Redesigning a minibinder against a thioredoxin-like protein from Polarella glacialis

The target is a thioredoxin-like fold domain-containing protein from Polarella glacialis; the sequence shown may be just one domain of it.

Target sequence: MAHWAVEIFGAELKTPAGLQPTHEVLAAKRAVLVYFCDRWCPPLSGLMESYEGHEEADVEIVFVSSDEYQSAADYDEQCSSMPWAALLGDGAAAAGLMSRFACTGVPFLAVLDGSDGRLVCRNGRKNVERRERDLRSCLIAWGL

Starting minibinder, the first parent sequence: SRRRRIRRLLRAEIRNGRRLFKLYLRVNPGASAAQVRAVAKNAWERIARLARRNGFDEDDLWFLA

Predicted structure:
């Protein structure tokens, strides 16, 4: 079956286990968090801490790079520092997603309903890194 | 207030740091990932020291980014 995320992220995502089908990576998630950042963005410690509970919460993160002038090797290394999924491909796809979610600056965390990809919150960093800091509590705050 | 003014200063320093970082990348297209990380790290350390001198901790600073 086609998953709504294939239209948004493409057929495959880059993951710590290698390239995986998007519909498998994002299957049965309550929320999909689209994380936009570049190599200037500060350390991800708060997001990393909250992500430790992602399996129990049925939440996944998709990293989207807003970087310019980034080599494939540099991108691979950046992604390897993250435990979540990442957009496969170049800056054209990333720019399209930034436009789609009205992302005008990074870091930026868009919260999508996992069932249909509806944008629920454009300021997910506040929940994940400051307010709730726990994914299950974040889901409650997002009404998911 | 003084805290609001410092917050604005820190945001301006972060924006300027990002602008200079983008310039570095444009001028140095062959820079290694390690070189790029070092440039970003050094710039952030400078901004972090400024924040600490003005009563902001690192969590406050990172969230302003």
């Amino acid at each position: 079956m086609a998953h709504w995320a294939v239209e948004i992220f493409g057929a495959e995502l880059k993951t710590p286990a290698g390239l995986q089908p998007t519909h498998e990576v994002l299957a049965a998630k309550r929320a999909v968090l689209v994380y936009f950042c570049d190599r200037w963005c500060p350390p991800l410690s708060g997001l990393m801490e909250s992500y430790e509970g992602h399996e129990e919460a049925d939440v996944e993160i998709v990293f989207v790079s807003s970087d310019e002038y980034q080599s494939a090797a540099d991108y691979d290394e950046q992604c390897s520092s993250m435990p979540w999924a990442a957009l496969l491909g170049d800056g054209a796809a990333a720019a399209g997603l930034m436009s789609r979610f009205a992302c005008t600056g990074v870091p930026f965390l868009a919260v999508l309903d996992g069932s249909d990809g509806r944008l629920v919150c454009r300021n997910g960093r506040k929940n994940v890194e400051r307010r709730e800091r726990d994914l299950r509590s974040c889901l409650i705050a997002w009404g998911l | 207030s003084r805290r609001r003014r410092i917050r604005r200063l820190l945001r301006a320093e972060i924006r300027n740091g990002r602008r200079l970082f983008k310039l570095y990348l444009r001028v140095n297209p062959g820079a290694s990932a390690a070189q790029v990380r070092a440039v970003a790290k050094n710039a952030w350390e400078r901004i972090a020291r400024l924040a600490r001198r003005n009563g902001f901790d690192e969590d406050d600073l990172w969230f302003l980014a």

Everything below, structures and outcomes alike, comes from computer predictions of the complex judged at its binding interface, not from laboratory measurements.

Problem: Should I prioritize Arg18Trp/Trp44Met when choosing which binders to make? Arg18 sits on the binder's helix 1 and Trp44 on its helix 2.

Solution: No, deprioritize it; predicted binding falls sharply. In the parent sequence, Arg18 forms a salt bridge with the target's Asp38, hydrogen-bonds to the backbone of its Val106 and rests against its Trp40. Binder Trp44 covers the target's Trp40 and Pro42 and hydrogen-bonds to the backbone of Trp40. The variant's placement is too uncertain to read new contacts. Tryptophan cannot replace arginine's charge beside Asp38, and methionine lacks an aromatic ring, so both changes may hurt; the pair doesn't separate them.

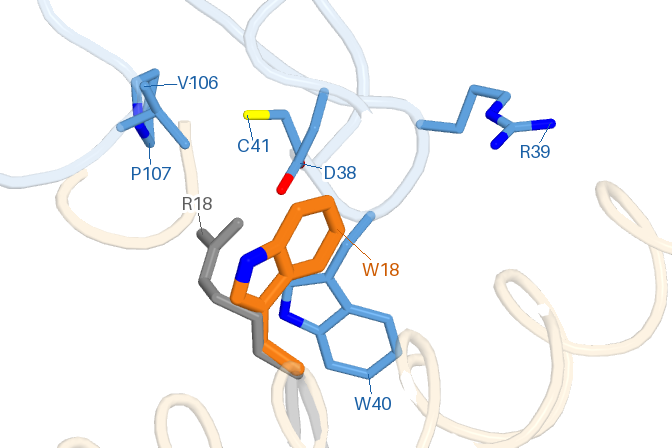
Arg18Trp, laid onto the earlier design's pose, with the old side chain in gray, the new one in orange and the target's Asp38, Arg39, Trp40, Cys41, Val106 and Pro107 in blue. In every panel, a dashed line is a polar contact in that particular model; the text counts only contacts that most of the models share.

Problem: Could you be kind and say whether after Trp44Asn, on helix 2, the binder attaches to the target better than before?

Solution: No, it is predicted to attach far less well. This time Trp44 changes alone, so the drop belongs to this position. The parent's tryptophan offers a broad aromatic surface to the target's Trp40 and Pro42, plus a hydrogen bond to the backbone of Trp40. Asparagine is polar and much smaller. It probably cannot cover the same nonpolar patch, although the model does not settle on a pose that would show what it touches instead.

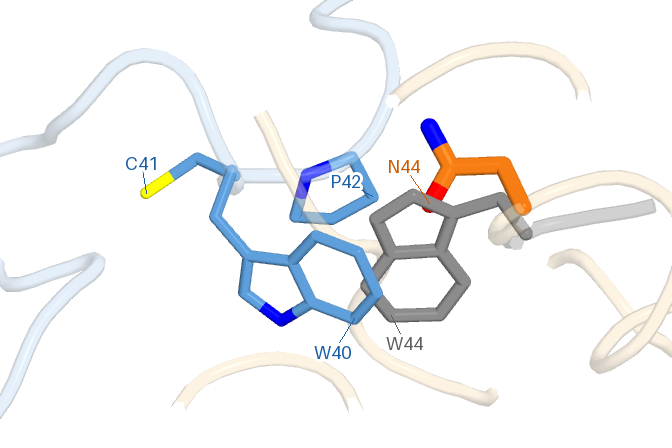
Trp44Asn, laid onto the earlier design's pose, with the target's Trp40, Cys41 and Pro42.

Problem: Predict the consequence of Val36Asn/Arg37Leu, two neighbouring mutations on helix 2, for target engagement.

Solution: Probably weaker engagement. Val36 lies against the target's Arg39 in the parent sequence, while Arg37 forms a salt bridge with the target's Glu77. In the variant, Asn36 hydrogen-bonds to the target's Asp74, but Leu37 only grazes Glu77. Binder residues Ala33 and Ala40 gain some contact, while Arg18, Arg26 and Ala65 each lose one. A likely cost is the missing salt bridge, since leucine has no charge to offer Glu77, but the two mutations are not tested apart.

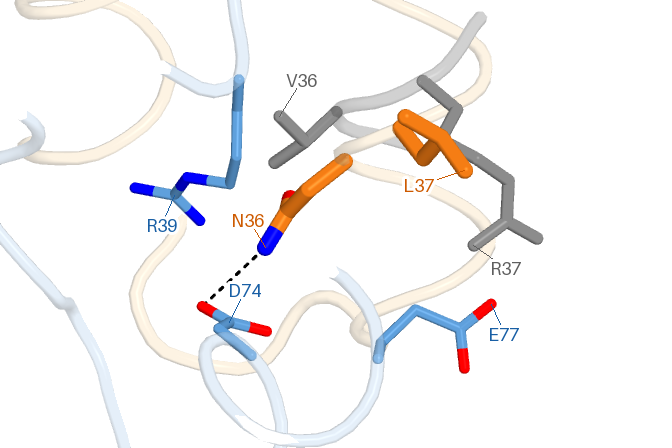
Val36Asn and Arg37Leu, with the target's Arg39, Asp74 and Glu77.

Problem: Is the Arg37Tyr/Ile47Val variant, with both mutations on helix 2, a stronger or weaker binder than the parent sequence?

Solution: Weaker, by prediction. Arg37 starts out paired with the target's Glu77, and Ile47 starts out against the target's Trp40. Tyrosine can be polar at its tip but carries no positive charge, so it cannot restore the salt bridge. Valine stays nonpolar but is a little smaller than isoleucine. The loss at position 37 is the more obvious chemical mismatch, yet the new contacts are not reliably modelled and the shares of blame stay unknown.

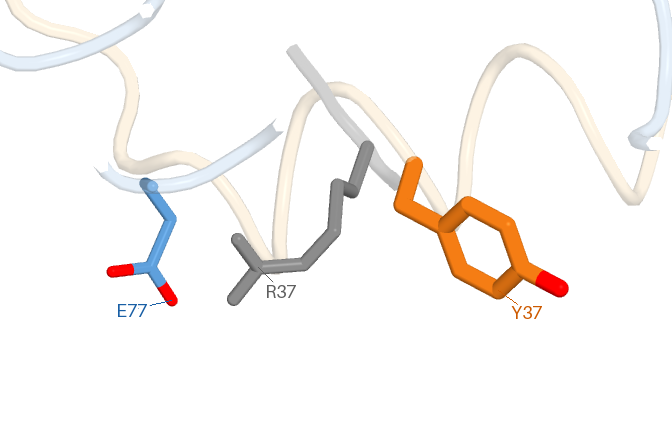
Arg37Tyr, with the target's Glu77.

Problem: Does the Ala65Arg variant, changed at the binder's last residue, represent an improvement in binding to the target?

Solution: No; predicted binding is neither better nor worse. Ala65 touches the target's Pro42, and Arg65 still does. Around it, contacts are traded: Ala40 now meets the target's Trp40 and Trp62 reaches its Glu129, while Trp62 leaves Pro42 and Pro43 and Asp60 loses its salt bridge with the target's Arg130. These gains and losses may roughly cancel. The larger, charged side chain brings no clear benefit here, and the parent sequence stays unchanged.

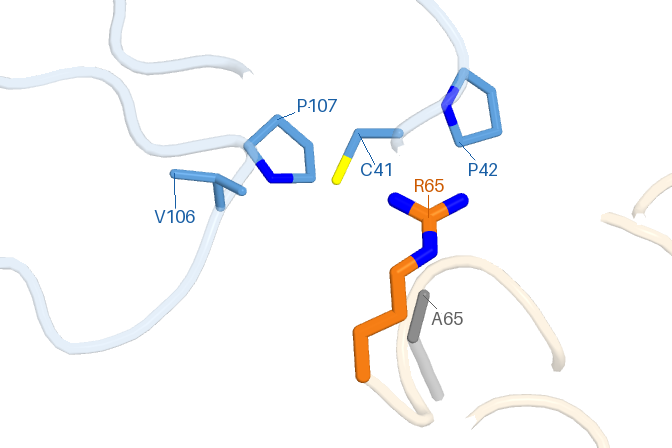
Ala65Arg, with the old binder laid onto the new pose and the target's Cys41, Pro42, Val106 and Pro107.

Problem: How would Trp62Tyr, on helix 3, change the binder's engagement with the target?

Solution: It is predicted to strengthen engagement, and Tyr62 is carried into the new parent sequence. Trp62 lies against the target's Pro42 and Pro43, and its own backbone hydrogen-bonds to the target's Arg125. Tyr62 keeps all of these contacts. Tyrosine is still aromatic, which suits a pair of prolines, but it is smaller and has a polar hydroxyl. It may simply fit better, though the listed contacts don't show why it should beat tryptophan.

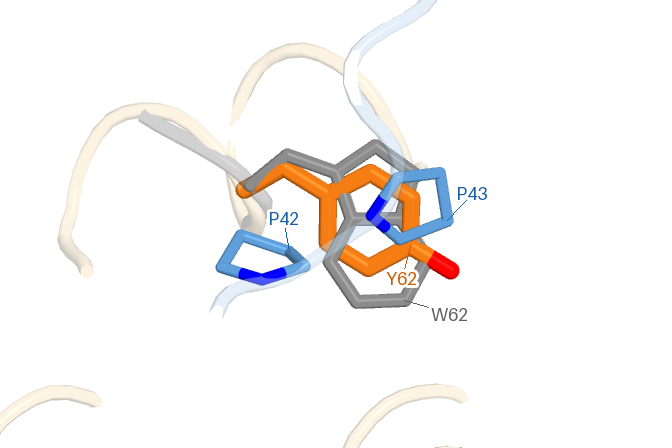
Trp62Tyr, with the target's Pro42 and Pro43.

Problem: Should I prioritize Gly17Gln, on helix 1, when choosing which binders to make?

Solution: No, deprioritize it; predicted binding falls. Gly17 has no side chain and only just meets the target's Trp40. Gln17 makes fuller contact with that tryptophan, which sounds helpful, but other contacts disappear: Arg18's hydrogen bond to the backbone of the target's Val106, and Ala65's contact with Pro42 and backbone hydrogen bond to Arg125. The bulkier residue probably disturbs a close approach, so a new local contact does not pay for those lost elsewhere.

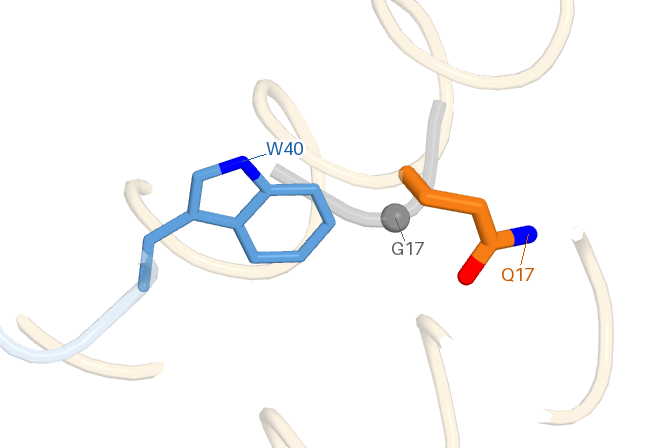
Gly17Gln, with the target's Trp40.

Problem: Could you be kind and say whether after Ala40Asn/Asp60Ile the binder attaches to the target better than before? Position 40 is on helix 2 and position 60 on helix 3.

Solution: No, it is predicted to attach less well. Asn40 improves on alanine's light touch, resting against the target's Trp40 and hydrogen-bonding to the backbone of its Arg39. At the other site, Asp60 gives up a salt bridge with the target's Arg130, and Ile60 offers only slight contact with Glu129. Phe63 also loses its contacts with the target's Arg125 and Lys126. Removing the negative charge plausibly outweighs the gain at position 40, though the pair leaves this unproven.

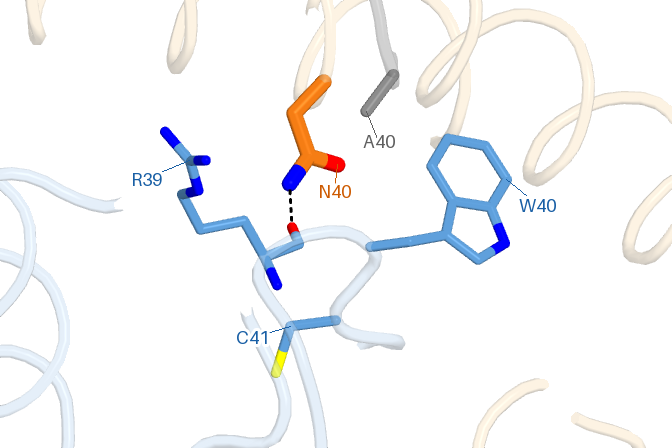
Ala40Asn, with the target's Arg39, Trp40 and Cys41.

Problem: Predict the consequence of Val36Ile, on helix 2, for target engagement.

Solution: Probably no change in engagement. Val36 rests against the target's Arg39; Ile36 makes only light contact with Arg39 and Asp74. Both side chains are nonpolar and differ by a single carbon, so a small effect is unsurprising. Extra bulk here doesn't buy a firmer contact, and valine remains in the parent sequence.

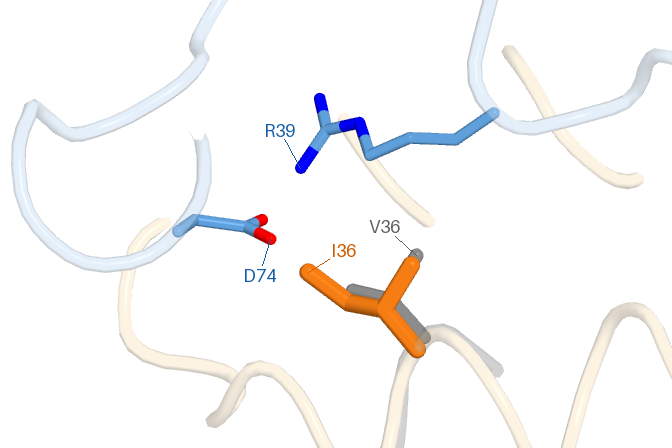
Val36Ile, with the target's Arg39 and Asp74.

Problem: Is the Ala40Arg variant, changed on helix 2, a stronger or weaker binder than the parent sequence?

Solution: Stronger, by prediction, so Arg40 joins Tyr62 in the new parent sequence. Ala40 is too short to do more than brush the target's Arg39 and Trp40. Arg40 lies against the target's Trp40 and Pro42 and hydrogen-bonds to the backbone of Arg39 and Cys41. The likely benefit is reach: a long side chain can cover nonpolar surface and still place its polar end where the target's backbone offers partners.

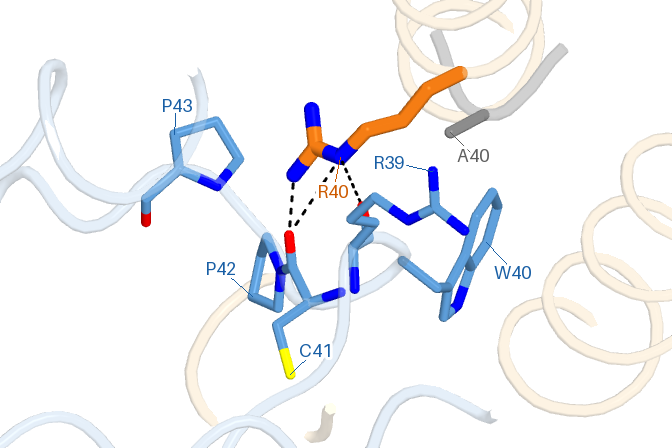
Ala40Arg, with the target's Arg39, Trp40, Cys41, Pro42 and Pro43.

Problem: Does the Asp60Ser variant, changed on helix 3, represent an improvement in binding to the target?

Solution: No, a predicted regression. Asp60 pairs its negative charge with the target's Arg130. Serine is polar but uncharged and shorter, and Ser60 keeps no steady contact with the target. Phe63 also loses its contacts with the target's Arg125 and Lys126, and Ala65 leaves Pro42, while Arg26 gains contact with Tyr69. With only one mutation made, the loss of charge pairing is a reasonable explanation for at least part of the decline.

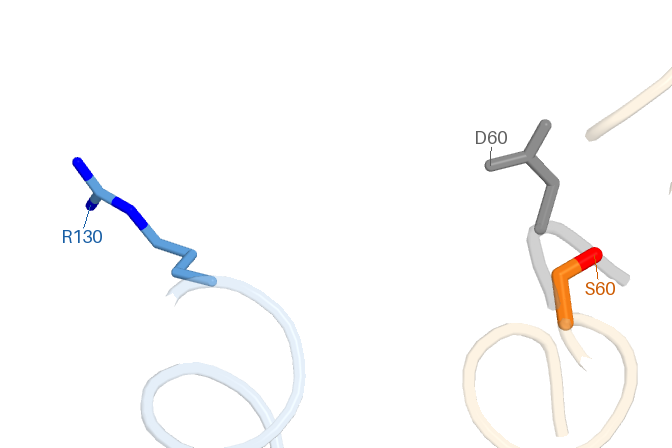
Asp60Ser, with the target's Arg130.

Problem: How would Trp44Arg, on helix 2, change the binder's engagement with the target?

Solution: It is predicted to weaken engagement greatly. Trp44 still covers the target's Trp40 and Pro42 and hydrogen-bonds to the backbone of Trp40. Arginine is long and can form hydrogen bonds, but it has no aromatic ring and brings a positive charge to a largely nonpolar contact. That probably makes it a poor substitute, even though arginine is well accepted at nearby position 40. The variant's own contacts cannot be read with confidence.

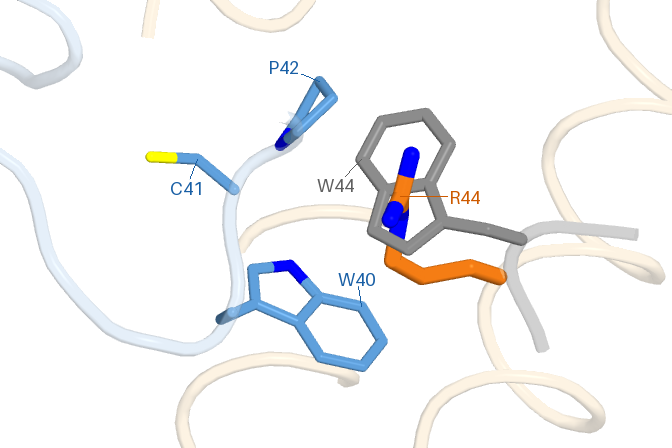
Trp44Arg, with the target's Trp40, Cys41 and Pro42.

Problem: Should I prioritize Ile14Phe/Leu25Asp, both on helix 1, when choosing which binders to make?

Solution: No, deprioritize it; predicted binding falls sharply. Ile14 contributes a backbone hydrogen bond to the target's Trp40, and Leu25 rests against the target's Arg39. Phenylalanine is larger than isoleucine, while aspartate replaces a nonpolar side chain with a charged one. Losing leucine's nonpolar surface may be costly, but the variant's pose is uncertain and either mutation could be responsible.

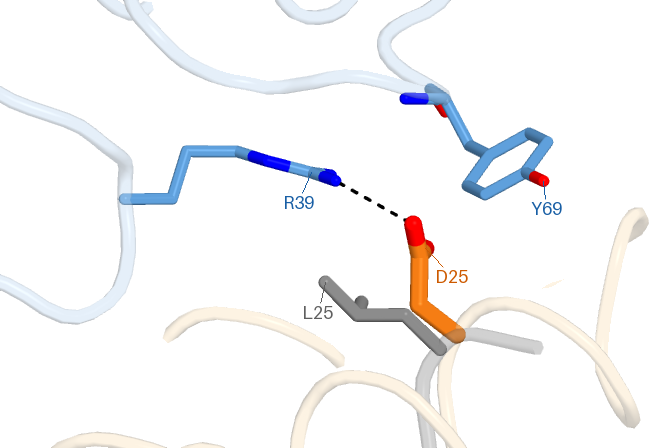
Leu25Asp, with the target's Arg39 and Tyr69.

Problem: Could you be kind and say whether after Lys22Asn/Trp44Ile the binder attaches to the target better than before? Lys22 is on helix 1 and Trp44 on helix 2.

Solution: No, it is predicted to attach far less well. Lys22 has only slight contact with the target's Asp38, whereas Trp44 makes the substantial contacts with Trp40 and Pro42 already described. Isoleucine is nonpolar, but it has neither tryptophan's aromatic surface nor a side-chain group able to hydrogen-bond. Greasiness alone is therefore probably not enough at position 44, with the caution that Lys22 changes too.

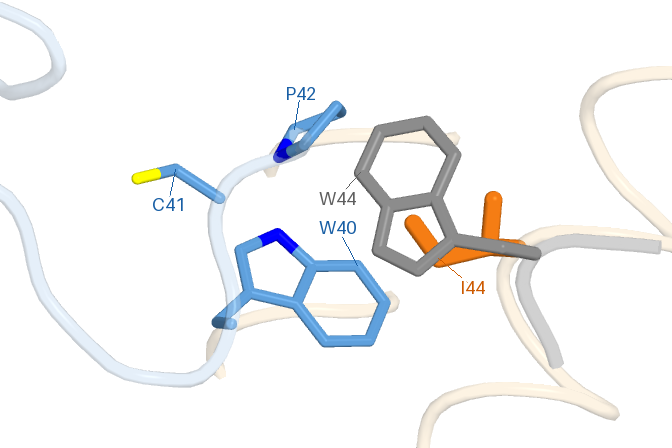
Trp44Ile, with the target's Trp40, Cys41 and Pro42.

Problem: Predict the consequence of Asp60Glu, on helix 3, for target engagement.

Solution: Probably no change in engagement. Glutamate keeps the negative charge but is longer by one carbon. In this model Glu60 holds no steady contact with the target, so the salt bridge with Arg130 is gone, and Phe63 leaves Arg125. Arg26 gains contact with the target's Tyr69. Retaining the charge near Arg130 may soften the loss, but the contacts alone don't explain the even result. Asp60 stays.

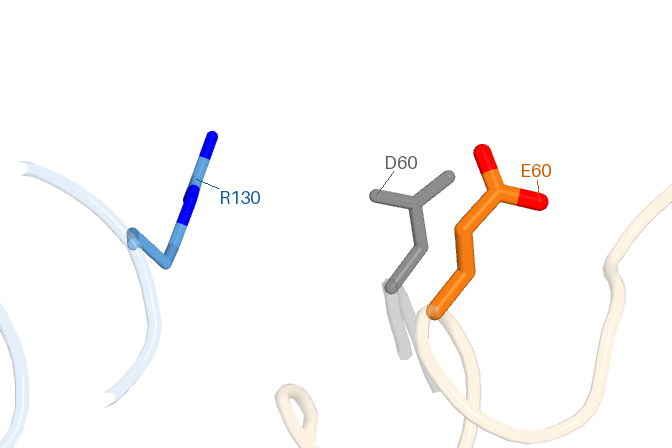
Asp60Glu, with the target's Arg130.

Problem: Is the Arg40Met/Asp59Glu variant, changed on helices 2 and 3, a stronger or weaker binder than the parent sequence?

Solution: Much weaker, by prediction. Met40 keeps contact with the target's Trp40 but loses Pro42 and the hydrogen bonds to the backbone of Arg39 and Cys41. Asp59 had only grazed the target's Arg130; Glu59 forms a salt bridge with Arg133. Leu25 and Arg26 also gain contact with Tyr69. So large a drop is not explained by this mixed picture, and the fault can't be assigned to either mutation.

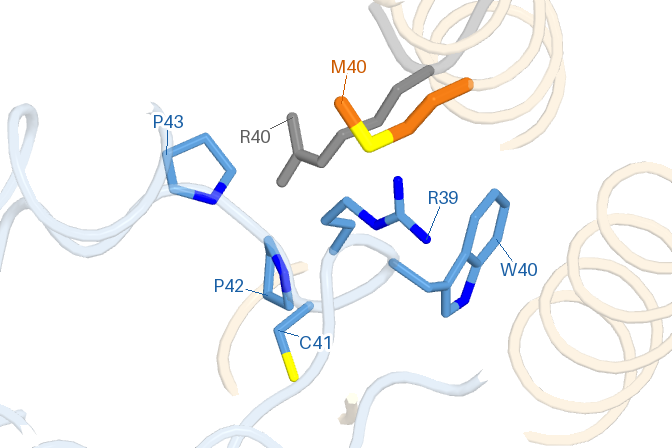
Arg40Met, with the target's Arg39, Trp40, Cys41, Pro42 and Pro43.

Problem: Does the Arg18Gln/Arg40Val variant, changed on helices 1 and 2, represent an improvement in binding to the target?

Solution: Yes, a predicted improvement, and both mutations enter the new parent sequence alongside Tyr62. Gln18 exchanges the salt bridge with the target's Asp38 for a hydrogen bond, stays against Trp40 and gives up the bond to Val106's backbone. Val40 keeps only the contact with Trp40. Leu25 and Arg26 now meet Tyr69, but the previous variant gained those contacts too and fared badly. Compact, less charged side chains may suit this surface; the contacts don't settle it, nor which mutation helps.

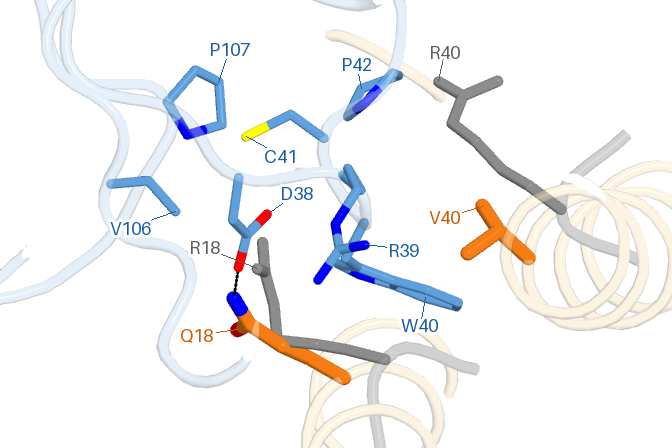
Arg18Gln and Arg40Val, with the target's Asp38, Arg39, Trp40, Cys41, Pro42, Val106 and Pro107.

Problem: How would Leu25Val/Val40Glu, on helices 1 and 2, change the binder's engagement with the target?

Solution: It is predicted to weaken engagement greatly. Leu25 rests against the target's Tyr69 and Val40 against its Trp40. Valine is a shorter nonpolar side chain than leucine, while glutamate puts a negative charge where a nonpolar residue had met an aromatic one. That second change looks the harsher mismatch, but the two are made together and the resulting pose is unclear.

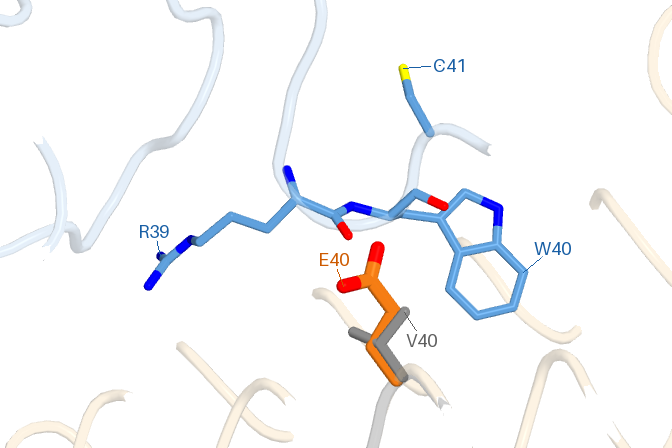
Val40Glu, laid onto the earlier design's pose, with the target's Arg39, Trp40 and Cys41.

Problem: Should I prioritize Asp60Glu on helix 3 when choosing which binders to make, now that the parent sequence carries Gln18 and Val40?

Solution: No, deprioritize it; predicted binding falls. Here Glu60 does keep the salt bridge with the target's Arg130, yet Phe63 loses Lys126 and Ala65 loses Pro42. The longer side chain may slightly shift the neighbouring contacts. The same mutation made no difference in the earlier parent sequence, so its effect depends on the surrounding design, and holding the salt bridge is not sufficient by itself.

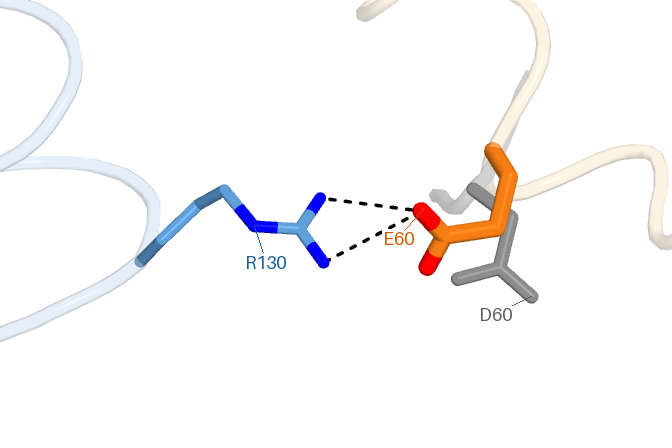
Asp60Glu, with the target's Arg130.

The best design overall is therefore the parent sequence from that last comparison. It carries Arg18Gln, Ala40Val and Trp62Tyr relative to the start, and is predicted to bind far better than the starting minibinder.

Final sequence: SRRRRIRRLLRAEIRNGQRLFKLYLRVNPGASAAQVRAVVKNAWERIARLARRNGFDEDDLYFLA

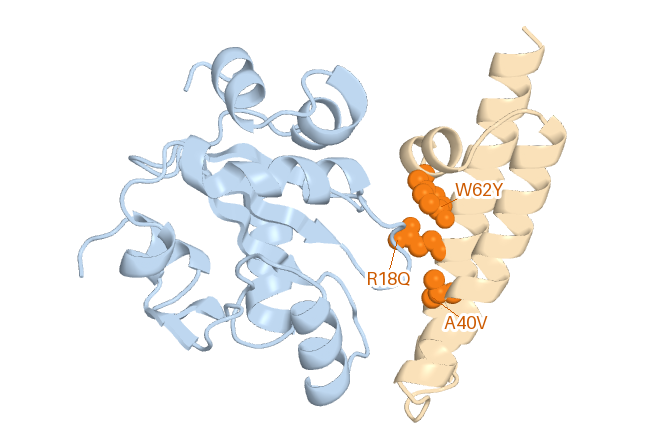
The whole final complex, with the target in pale blue, the binder in pale orange and the side chains that differ from the start as orange spheres.

What does this target want from a binder? Above all, the predictions favor tryptophan at position 44, against the target's Trp40 and Pro42. Asparagine and arginine each fail there alone, and methionine and isoleucine fail in pairs, so keep the broad aromatic ring.

Around it, nonpolar Ala43 and Ile47 also meet Trp40. Position 40 accepts arginine, or valine when paired with Gln18; glutamate and methionine appear only in pairs that do much worse, so their own effects are uncertain. At position 18, glutamine works in company with Val40. Keep glycine at 17, where glutamine costs more than it gains.

At the edges, charge matters. Arg37 suits the target's Glu77, and both variants without it do worse, though each carries a second mutation. Asp60 suits Arg130: serine is worse, and glutamate is at best equal. Tyrosine is favored at 62, beside Pro42 and Pro43, with Phe63 close to the target's Lys126, Glu129 and Arg130.

Leucine at 25 is the safer choice beside Tyr69, although its replacements were never tested alone. Positions 36 and 65 look more forgiving: isoleucine and arginine, respectively, change little. Avoid trading the central aromatic contact for polarity or charge, and don't count a new contact as a gain until the rest of the interface has been checked.